The binder covers a helical patch of a MarR family transcriptional regulator from Xanthomonadaceae, together with the neighbouring strands and the loop between them. The patch has a hydrophobic centre and a rim rich in arginine.

Target sequence: MVAKNKPSDERESSAEAALVDDVDARAVQALIGFRLRMAQVAVFRDFVETLRPLDLRPSHYAALKLIATNPGLRQQRLGETLEIKRPNLVLLVADLKRRGWLERRRSRSDMRSYALHLTAKGSDLVAAADAAHEVHEGRLRRLLGKDLERFCRALDLIRIDLTGGRARRGATGNSSATRAAP

Starting minibinder, 70 residues: GFEFDSLEEMLQFFQNALEILKQNYPPKLAEALKEEFYMIASDFAEENPEVSVEEVKELIDEMAEEVANQ

Modelled complex:
């Protein structure tokens, strides 16, 4: 009277043998595209930590930065530019206003439009976030060290070859700098 | 400004934003979000005189309480 493993005879035989709990991801981790994604995720996470002392989300920083460089930016244009859906946009504006970082003015000529401006507090925050971002960039440059220029060129090569869109300004004529002898 | 074709569309927009707040933001943002809704409702009522802004504000408060209590 043995086989009574636990209450039933469907005891862990082949069902347990069919389960795979330990995943060998090495084949996937060797893919160039996967390495790029993992590096991007790590860099983004470090960027999030860089902004944490300012209690600032990356999306909020992006919005404040856009307002800083475009004073009077219309609220709808902010949402369109950053591809923020309307319910998320109203939440974003509510939060930034609550924190005292932006102010909003209703347009008389377009009653459905609001112009956005940073407050002095908002401008100071963006300056602090910019400085923190420069520190973050500096760490990446130091990590790459003498490989920095080669690494950036490799990233640009991949982007230029596979998309074409952004590289067109630099690649149309692609030798314009070499042809424009001083 | 947000544009709405109807009161129903505007209320659905408020409900959507409240659900996002519940899922992704601290509850303390709720008062600031309601302030935005009151402004939007007032703007809508200016162009839709049959709409009572006071009744819409009461609906906003009820919607916010319902989402918070779920």
């Amino acid at each position: 009277m043995v086989a009574k493993n636990k209450p039933s005879d469907e005891r862990e035989s082949s069902a347990e043998a069919a389960l795979v709990d330990d995943v060998d991801a090495r084949a996937v981790q060797a893919l160039i595209g996967f390495r790029l994604r993992m590096a991007q995720v790590a860099v983004f996470r470090d960027f999030v930590e860089t902004l944490r002392p300012l209690d600032l989300r990356p999306s909020h920083y992006a919005a404040l930065k856009l307002i800083a460089t475009n004073p009077g930016l219309r609220q709808q244009r902010l949402g369109e530019t950053l591809e923020i859906k309307r319910p998320n946009l109203v939440l974003l504006v509510a939060d930034l206003k609550r924190r005292g970082w932006l102010e909003r003015r209703r347009s008389r000529s377009d009653m459905r439009s609001y112009a956005l401006h940073l407050t002095a507090k908002g401008s100071d925050l963006v300056a602090a976030a910019d400085a923190a971002h420069e520190v973050h960039e500096g760490r990446l440059r130091r990590l790459l060290g003498k490989d920095l220029e080669r690494f950036c060129r490799a990233l640009d090569l991949i982007r230029i070859d596979l998309t074409g869109g952004r590289a067109r300004r630099g690649a149309t004529g692609n030798s314009s700098a070499t042809r424009a002898a001083p | 400004g947000f544009e709405f074709d109807s009161l129903e569309e505007m209320l659905q927009f408020f409900q959507n934003a409240l659900e996002i707040l519940k899922q992704n933001y601290p509850p303390k943002l709720a008062e600031a979000l309601k302030e935005e809704f009151y402004m939007i409702a007032s703007d809508f009522a200016e162009e839709n005189p049959e709409v009572s802004v006071e009744e819409v504000k009461e609906l906003i408060d009820e919607m916010a309480e319902e989402v918070a209590n779920q």

All structures and outcomes here are computed predictions, not measurements. The binder's N-terminal loop and first two helices face the site. Each step alters the reference, the best design up to that point, and is compared with it.

## Step 1: K28D and S52D

Binder K28, in helix 2, lies near the like charge of target R98, while S52 sits in a loop without lasting target contact. The variant's engagement with the target likely intensifies, and it becomes the reference. D28 forms a salt bridge with R98, which binder L29 now also touches. Turning repulsion into attraction is the probable reason, although D52, still away from the target, may contribute.

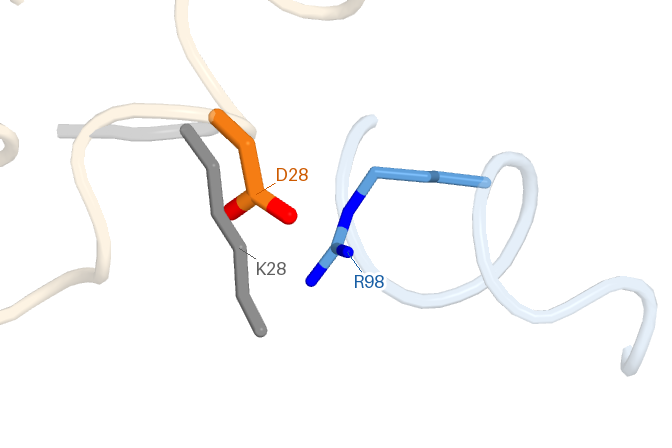
K28D beside target R98, with the old side chain in gray, the new one in orange and the target in blue. Each close-up shows one of several predicted models, with close polar atoms joined by dashes; the text goes by what most predictions agree on, which may be fewer bonds.

## Step 2: A32R

A32, in helix 2, rests against target R98. A32R appears strongly detrimental to predicted binding and is discarded. The variant cannot be placed reliably, perhaps because a long, positive side chain crowds and repels R98.

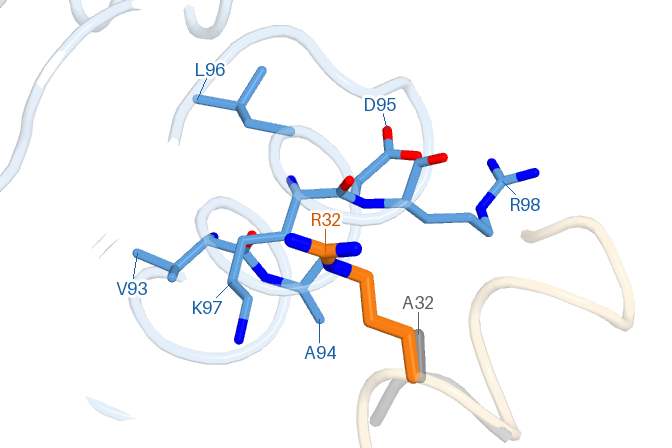
A32R laid onto the earlier pose, near target A94, K97 and R98.

## Step 3: A17F and M39Y

A17, in helix 1, touches target P87, and M39, in helix 2, lies across target R104 and Y114. With the reference as the baseline, the pair sharply lowers predicted affinity and is dropped. No dependable complex emerges. Either new ring could be too bulky for its site.

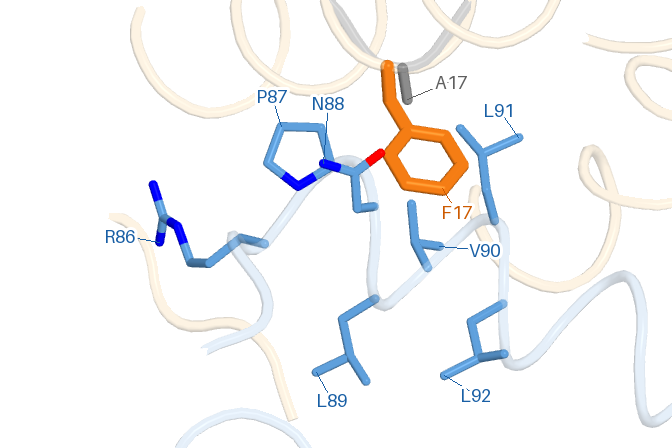
A17F laid onto the earlier pose, near target P87, V90 and L91.

## Step 4: L33M

L33, in helix 2, meets the target's hydrophobic centre at V90 and L91. With L33M applied, binding is presumably much reduced, so leucine stays. The binding mode becomes uncertain. Methionine is also nonpolar, which suggests that its longer, unbranched shape is the difficulty.

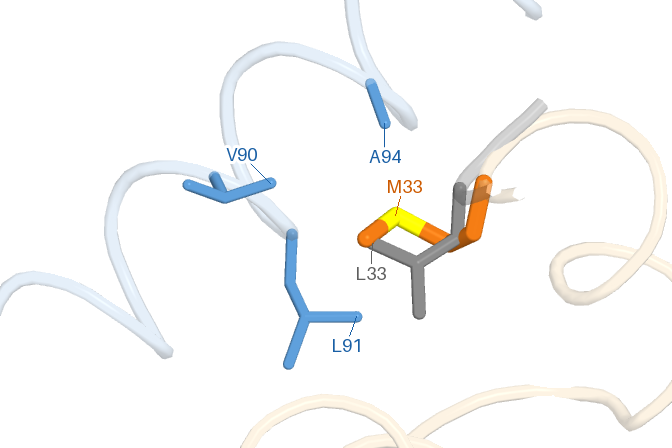
L33M with target V90, L91 and A94.

## Step 5: E36R and E47D

In helix 2, E36 touches target V90 and A94 and forms salt bridges with K97 and R104, while E47 pairs with target R112. One would expect this variant to bind far more weakly than the reference, which stands. Its position on the target is unresolved. Reversing a charge between two basic residues is the likelier cause, but the shorter D47 may also matter.

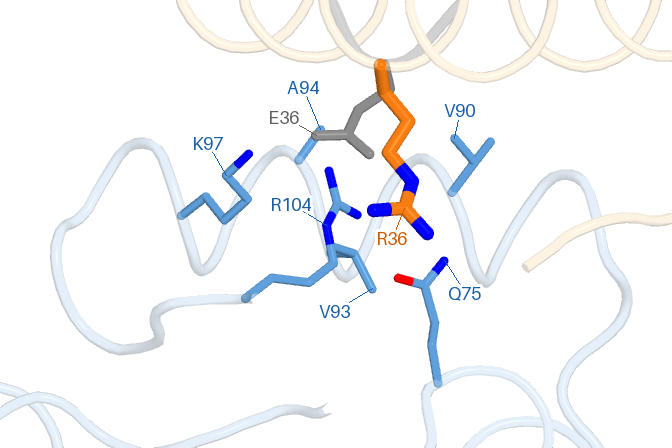
E36R laid onto the earlier pose, near target V90, A94, K97 and R104.

## Step 6: L29F

L29, early in helix 2, contacts target A94, D95 and R98. The L29F variant's engagement likely fades steeply, and it is set aside. No trustworthy arrangement is found, possibly because a rigid ring cannot nestle against the target helix as leucine does.

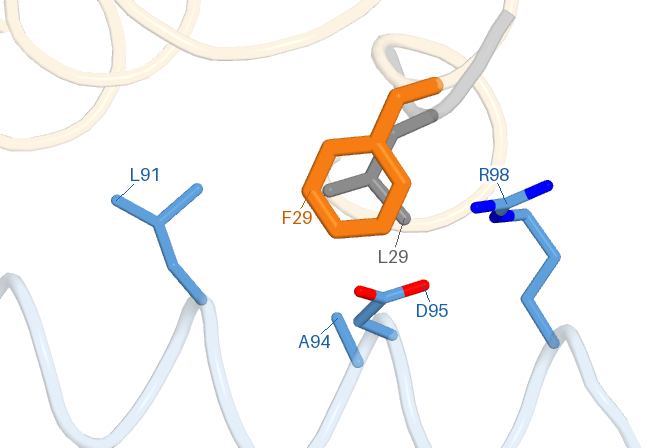
L29F with target L91, A94, D95 and R98.

## Step 7: F13I

F13, in helix 1, spans target R86, P87 and V90. F13I appears highly detrimental in the model and is not kept. I13 retains R86 and P87 but misses V90. Despite gains at binder A17 and D43, F4 loses target R86 and Y25 loses target L91 and D95. The smaller side chain probably underfills the site and shifts the binder.

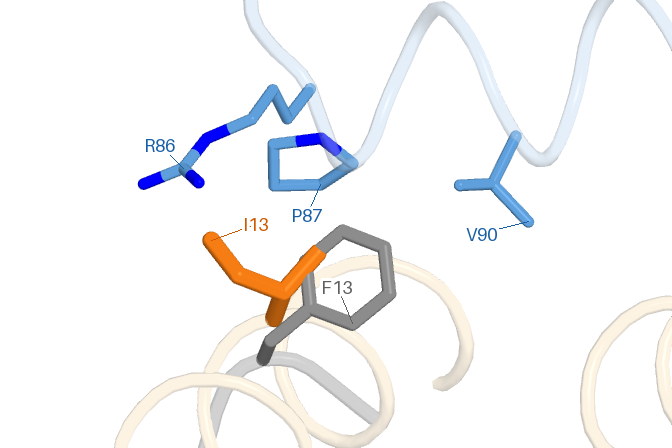
F13I with target R86, P87 and V90.

## Step 8: E3D and E36D

E3, in the N-terminal loop, makes a backbone hydrogen bond to target R86 and a salt bridge with R112, and E36 links target K97 and R104. Relative to the reference, the pair greatly lowers computed affinity and is rejected. The complex is poorly defined. Both charges are preserved, so lost reach at either position is a plausible explanation.

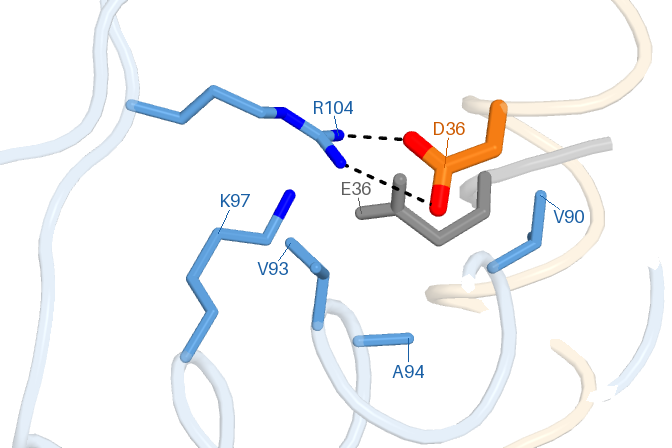
E36D with target V90, A94, K97 and R104.

## Step 9: A64M

A64 lies in helix 3, with no persistent target contact. With A64M applied, binding is presumably enhanced, and the variant becomes the reference. M64 also stays clear of the target, though binder I20 now reaches target N88. Better packing within the binder is conceivable, but the contacts do not explain the gain.

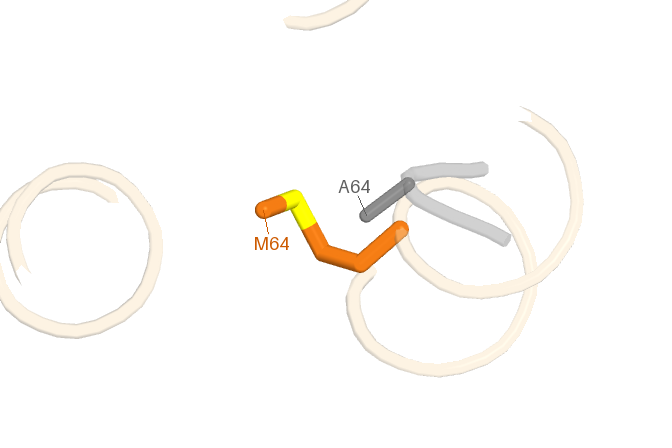
A64M, with no target residue near enough to be drawn.

## Step 10: F4E and L21W

F4, in the N-terminal loop, leans on target R86, and L21, in helix 1, touches target L91. One would expect this variant to bind much more weakly, and the reference is retained. W21 keeps L91 and binder A32 gains A94, but E4 only grazes R86. Binder F2 loses target L89 and V90, and E3 loses its hydrogen bond. This suggests a loosened loop, although tryptophan's bulk may share the blame.

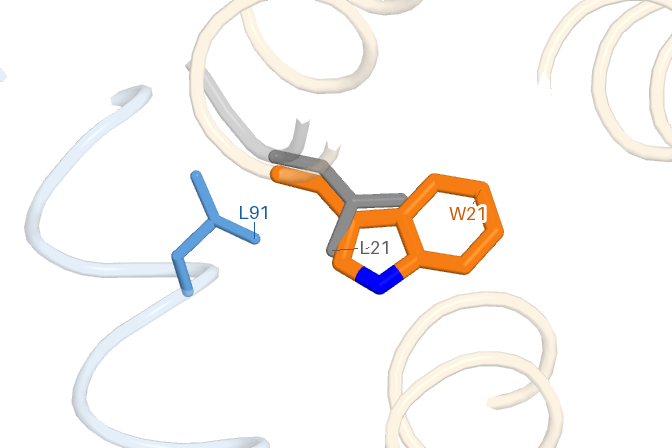
L21W beside target L91.

## Step 11: F13Y and I20N

In helix 1, F13 covers target R86, P87 and V90, and I20 touches P87 and N88. The variant's engagement likely falls away sharply, so neither substitution is kept. It has no well-supported placement. Each change brings a polar group to the largely nonpolar surface around P87, where burying it could be costly.

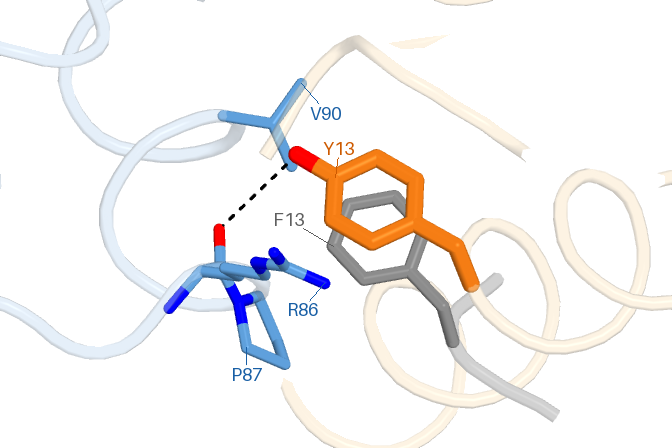
F13Y with target R86, P87 and V90.

## Step 12: L29W and E36F

L29 sits against target A94, D95 and R98, and E36 pairs with K97 and R104. Together the substitutions appear severely detrimental to modelled binding and are abandoned. The binder finds no clear seat. Tryptophan may crowd position 29, as phenylalanine seemed to, and F36 cannot form salt bridges.

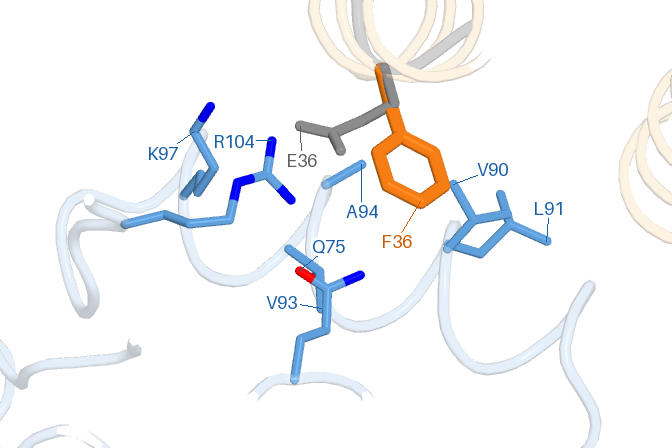
E36F laid onto the earlier pose, near target V90, A94, K97 and R104.

## Step 13: E36I

Here E36, which touches target V90 and A94 besides its charged partners, changes alone. Against the reference, E36I lowers predicted affinity drastically, so glutamate remains. The docking is again unreliable. Isoleucine offers nonpolar surface but no charge, and all the replacements at this position fit a need for a carboxylate long enough to reach K97 and R104.

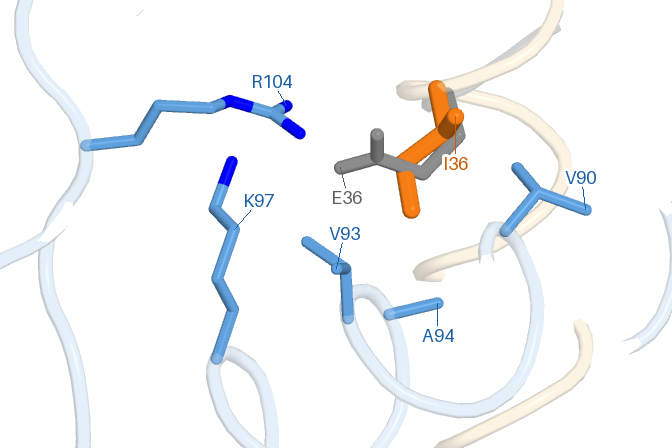
E36I laid onto the earlier pose, near target V90, A94, K97 and R104.

## Step 14: N16D and P26D

N16, in helix 1, contacts target P87, while P26, in the loop before helix 2, only brushes target R98. With both substitutions applied, binding is presumably enhanced, and this design becomes the reference. The aspartates keep those same contacts. Binder D28, L29 and A32 gain contact with target R98, L91 and A94 respectively, while N24 loses its hydrogen bond to target R57 and Y25 leaves H60 and L91. Added negative charge may suit the basic rim, but neither substitution can be credited alone.

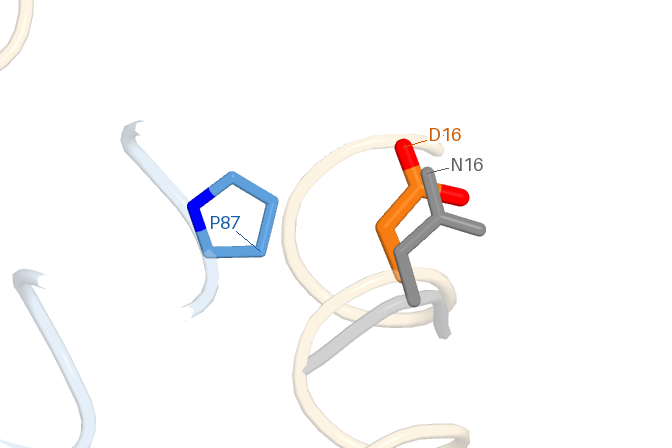
N16D beside target P87.

## Step 15: I40V

I40, in helix 2, makes only glancing contact with target V90. One would expect the I40V variant to bind about as tightly as the reference, which is unchanged. V40 has no regular target contact, suggesting that the original one contributes little.

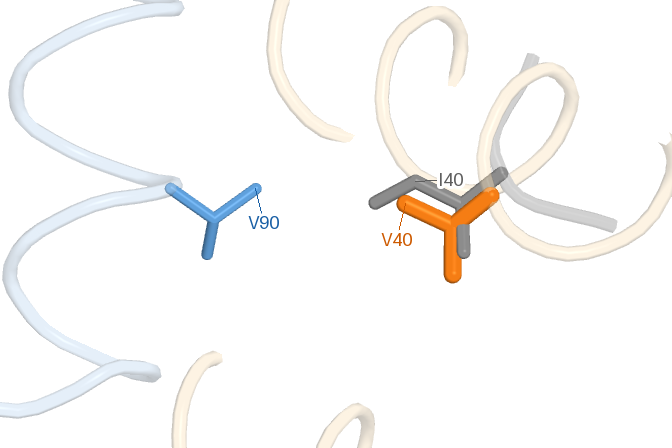
I40V near target V90.

## Step 16: L33H and E47P

L33 lies on target V90 and L91, and E47 forms a salt bridge with R112. The variant's engagement likely weakens greatly, and it is not adopted. No convincing complex is obtained. Histidine brings polarity into the hydrophobic centre, while proline removes the salt bridge and may distort helix 2. Either could suffice.

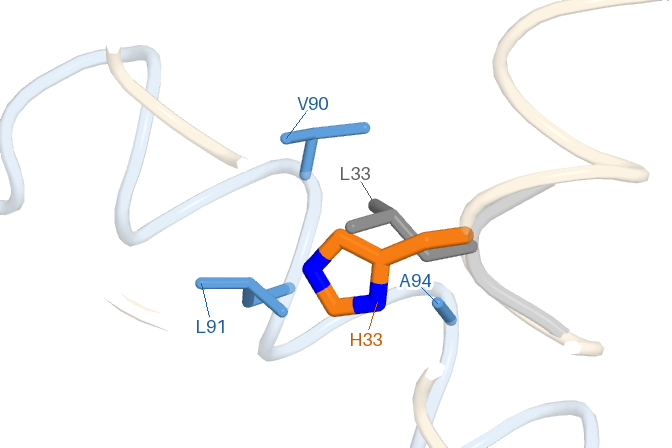
L33H laid onto the earlier pose, near target V90, L91 and A94.

## Step 17: L33V and E46D

L33 contacts target V90 and L91, and E46, in helix 2, pairs with target R106. The substitutions appear roughly inconsequential for predicted binding, and the reference stays. V33 keeps only L91, and binder L21 and L29 lose that residue, but binder F37 moves onto V90. D46 loses the salt bridge. Repacking may accommodate a small branched side chain at position 33, and the E46 bridge seems dispensable in this setting.

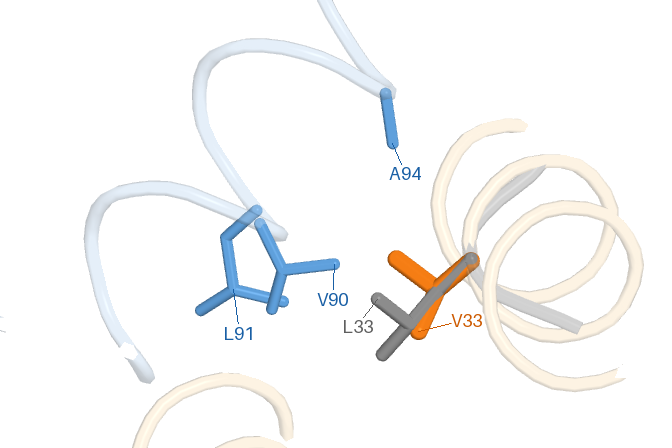
L33V with target V90, L91 and A94.

## The resulting design

The best design is that of step 14, which carries N16D, P26D, K28D, S52D and A64M. It is predicted to bind far better than the start, with a confidently modelled interface.

Final sequence: GFEFDSLEEMLQFFQDALEILKQNYDPDLAEALKEEFYMIASDFAEENPEVDVEEVKELIDEMMEEVANQ

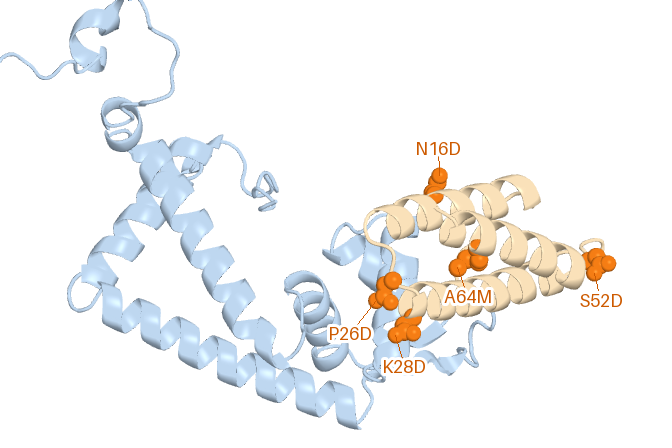
The final complex, with the target in pale blue, the binder in pale orange and the side chains that differ from the start as orange spheres.

## What the target asks of a binder

The predictions favor closely fitted nonpolar side chains over target P87, V90, L91 and A94. These include phenylalanine at binder position 13, leucine at 29, alanine at 32 and a branched aliphatic residue at 33, supported by A17, I20 and L21. In the N-terminal loop, F2 and F4 rest against target R86.

Around this centre, they favor acids facing the basic rim. Binder E36, between target K97 and R104, has the clearest support. D28 faces target R98, E9 pairs with R86, E3 and E47 with R112, and D43 with R106 and Y114. Binder positions 40 and 46 seem more forgiving.

The predictions argue against positive charge near target K97, R98 and R104, against aromatic bulk at binder position 29, and against isoleucine at 13 or methionine at 33. Less certainly, because these changes came in pairs, they also disfavor shortening the glutamates at 3 and 36 and placing polar groups in the hydrophobic centre.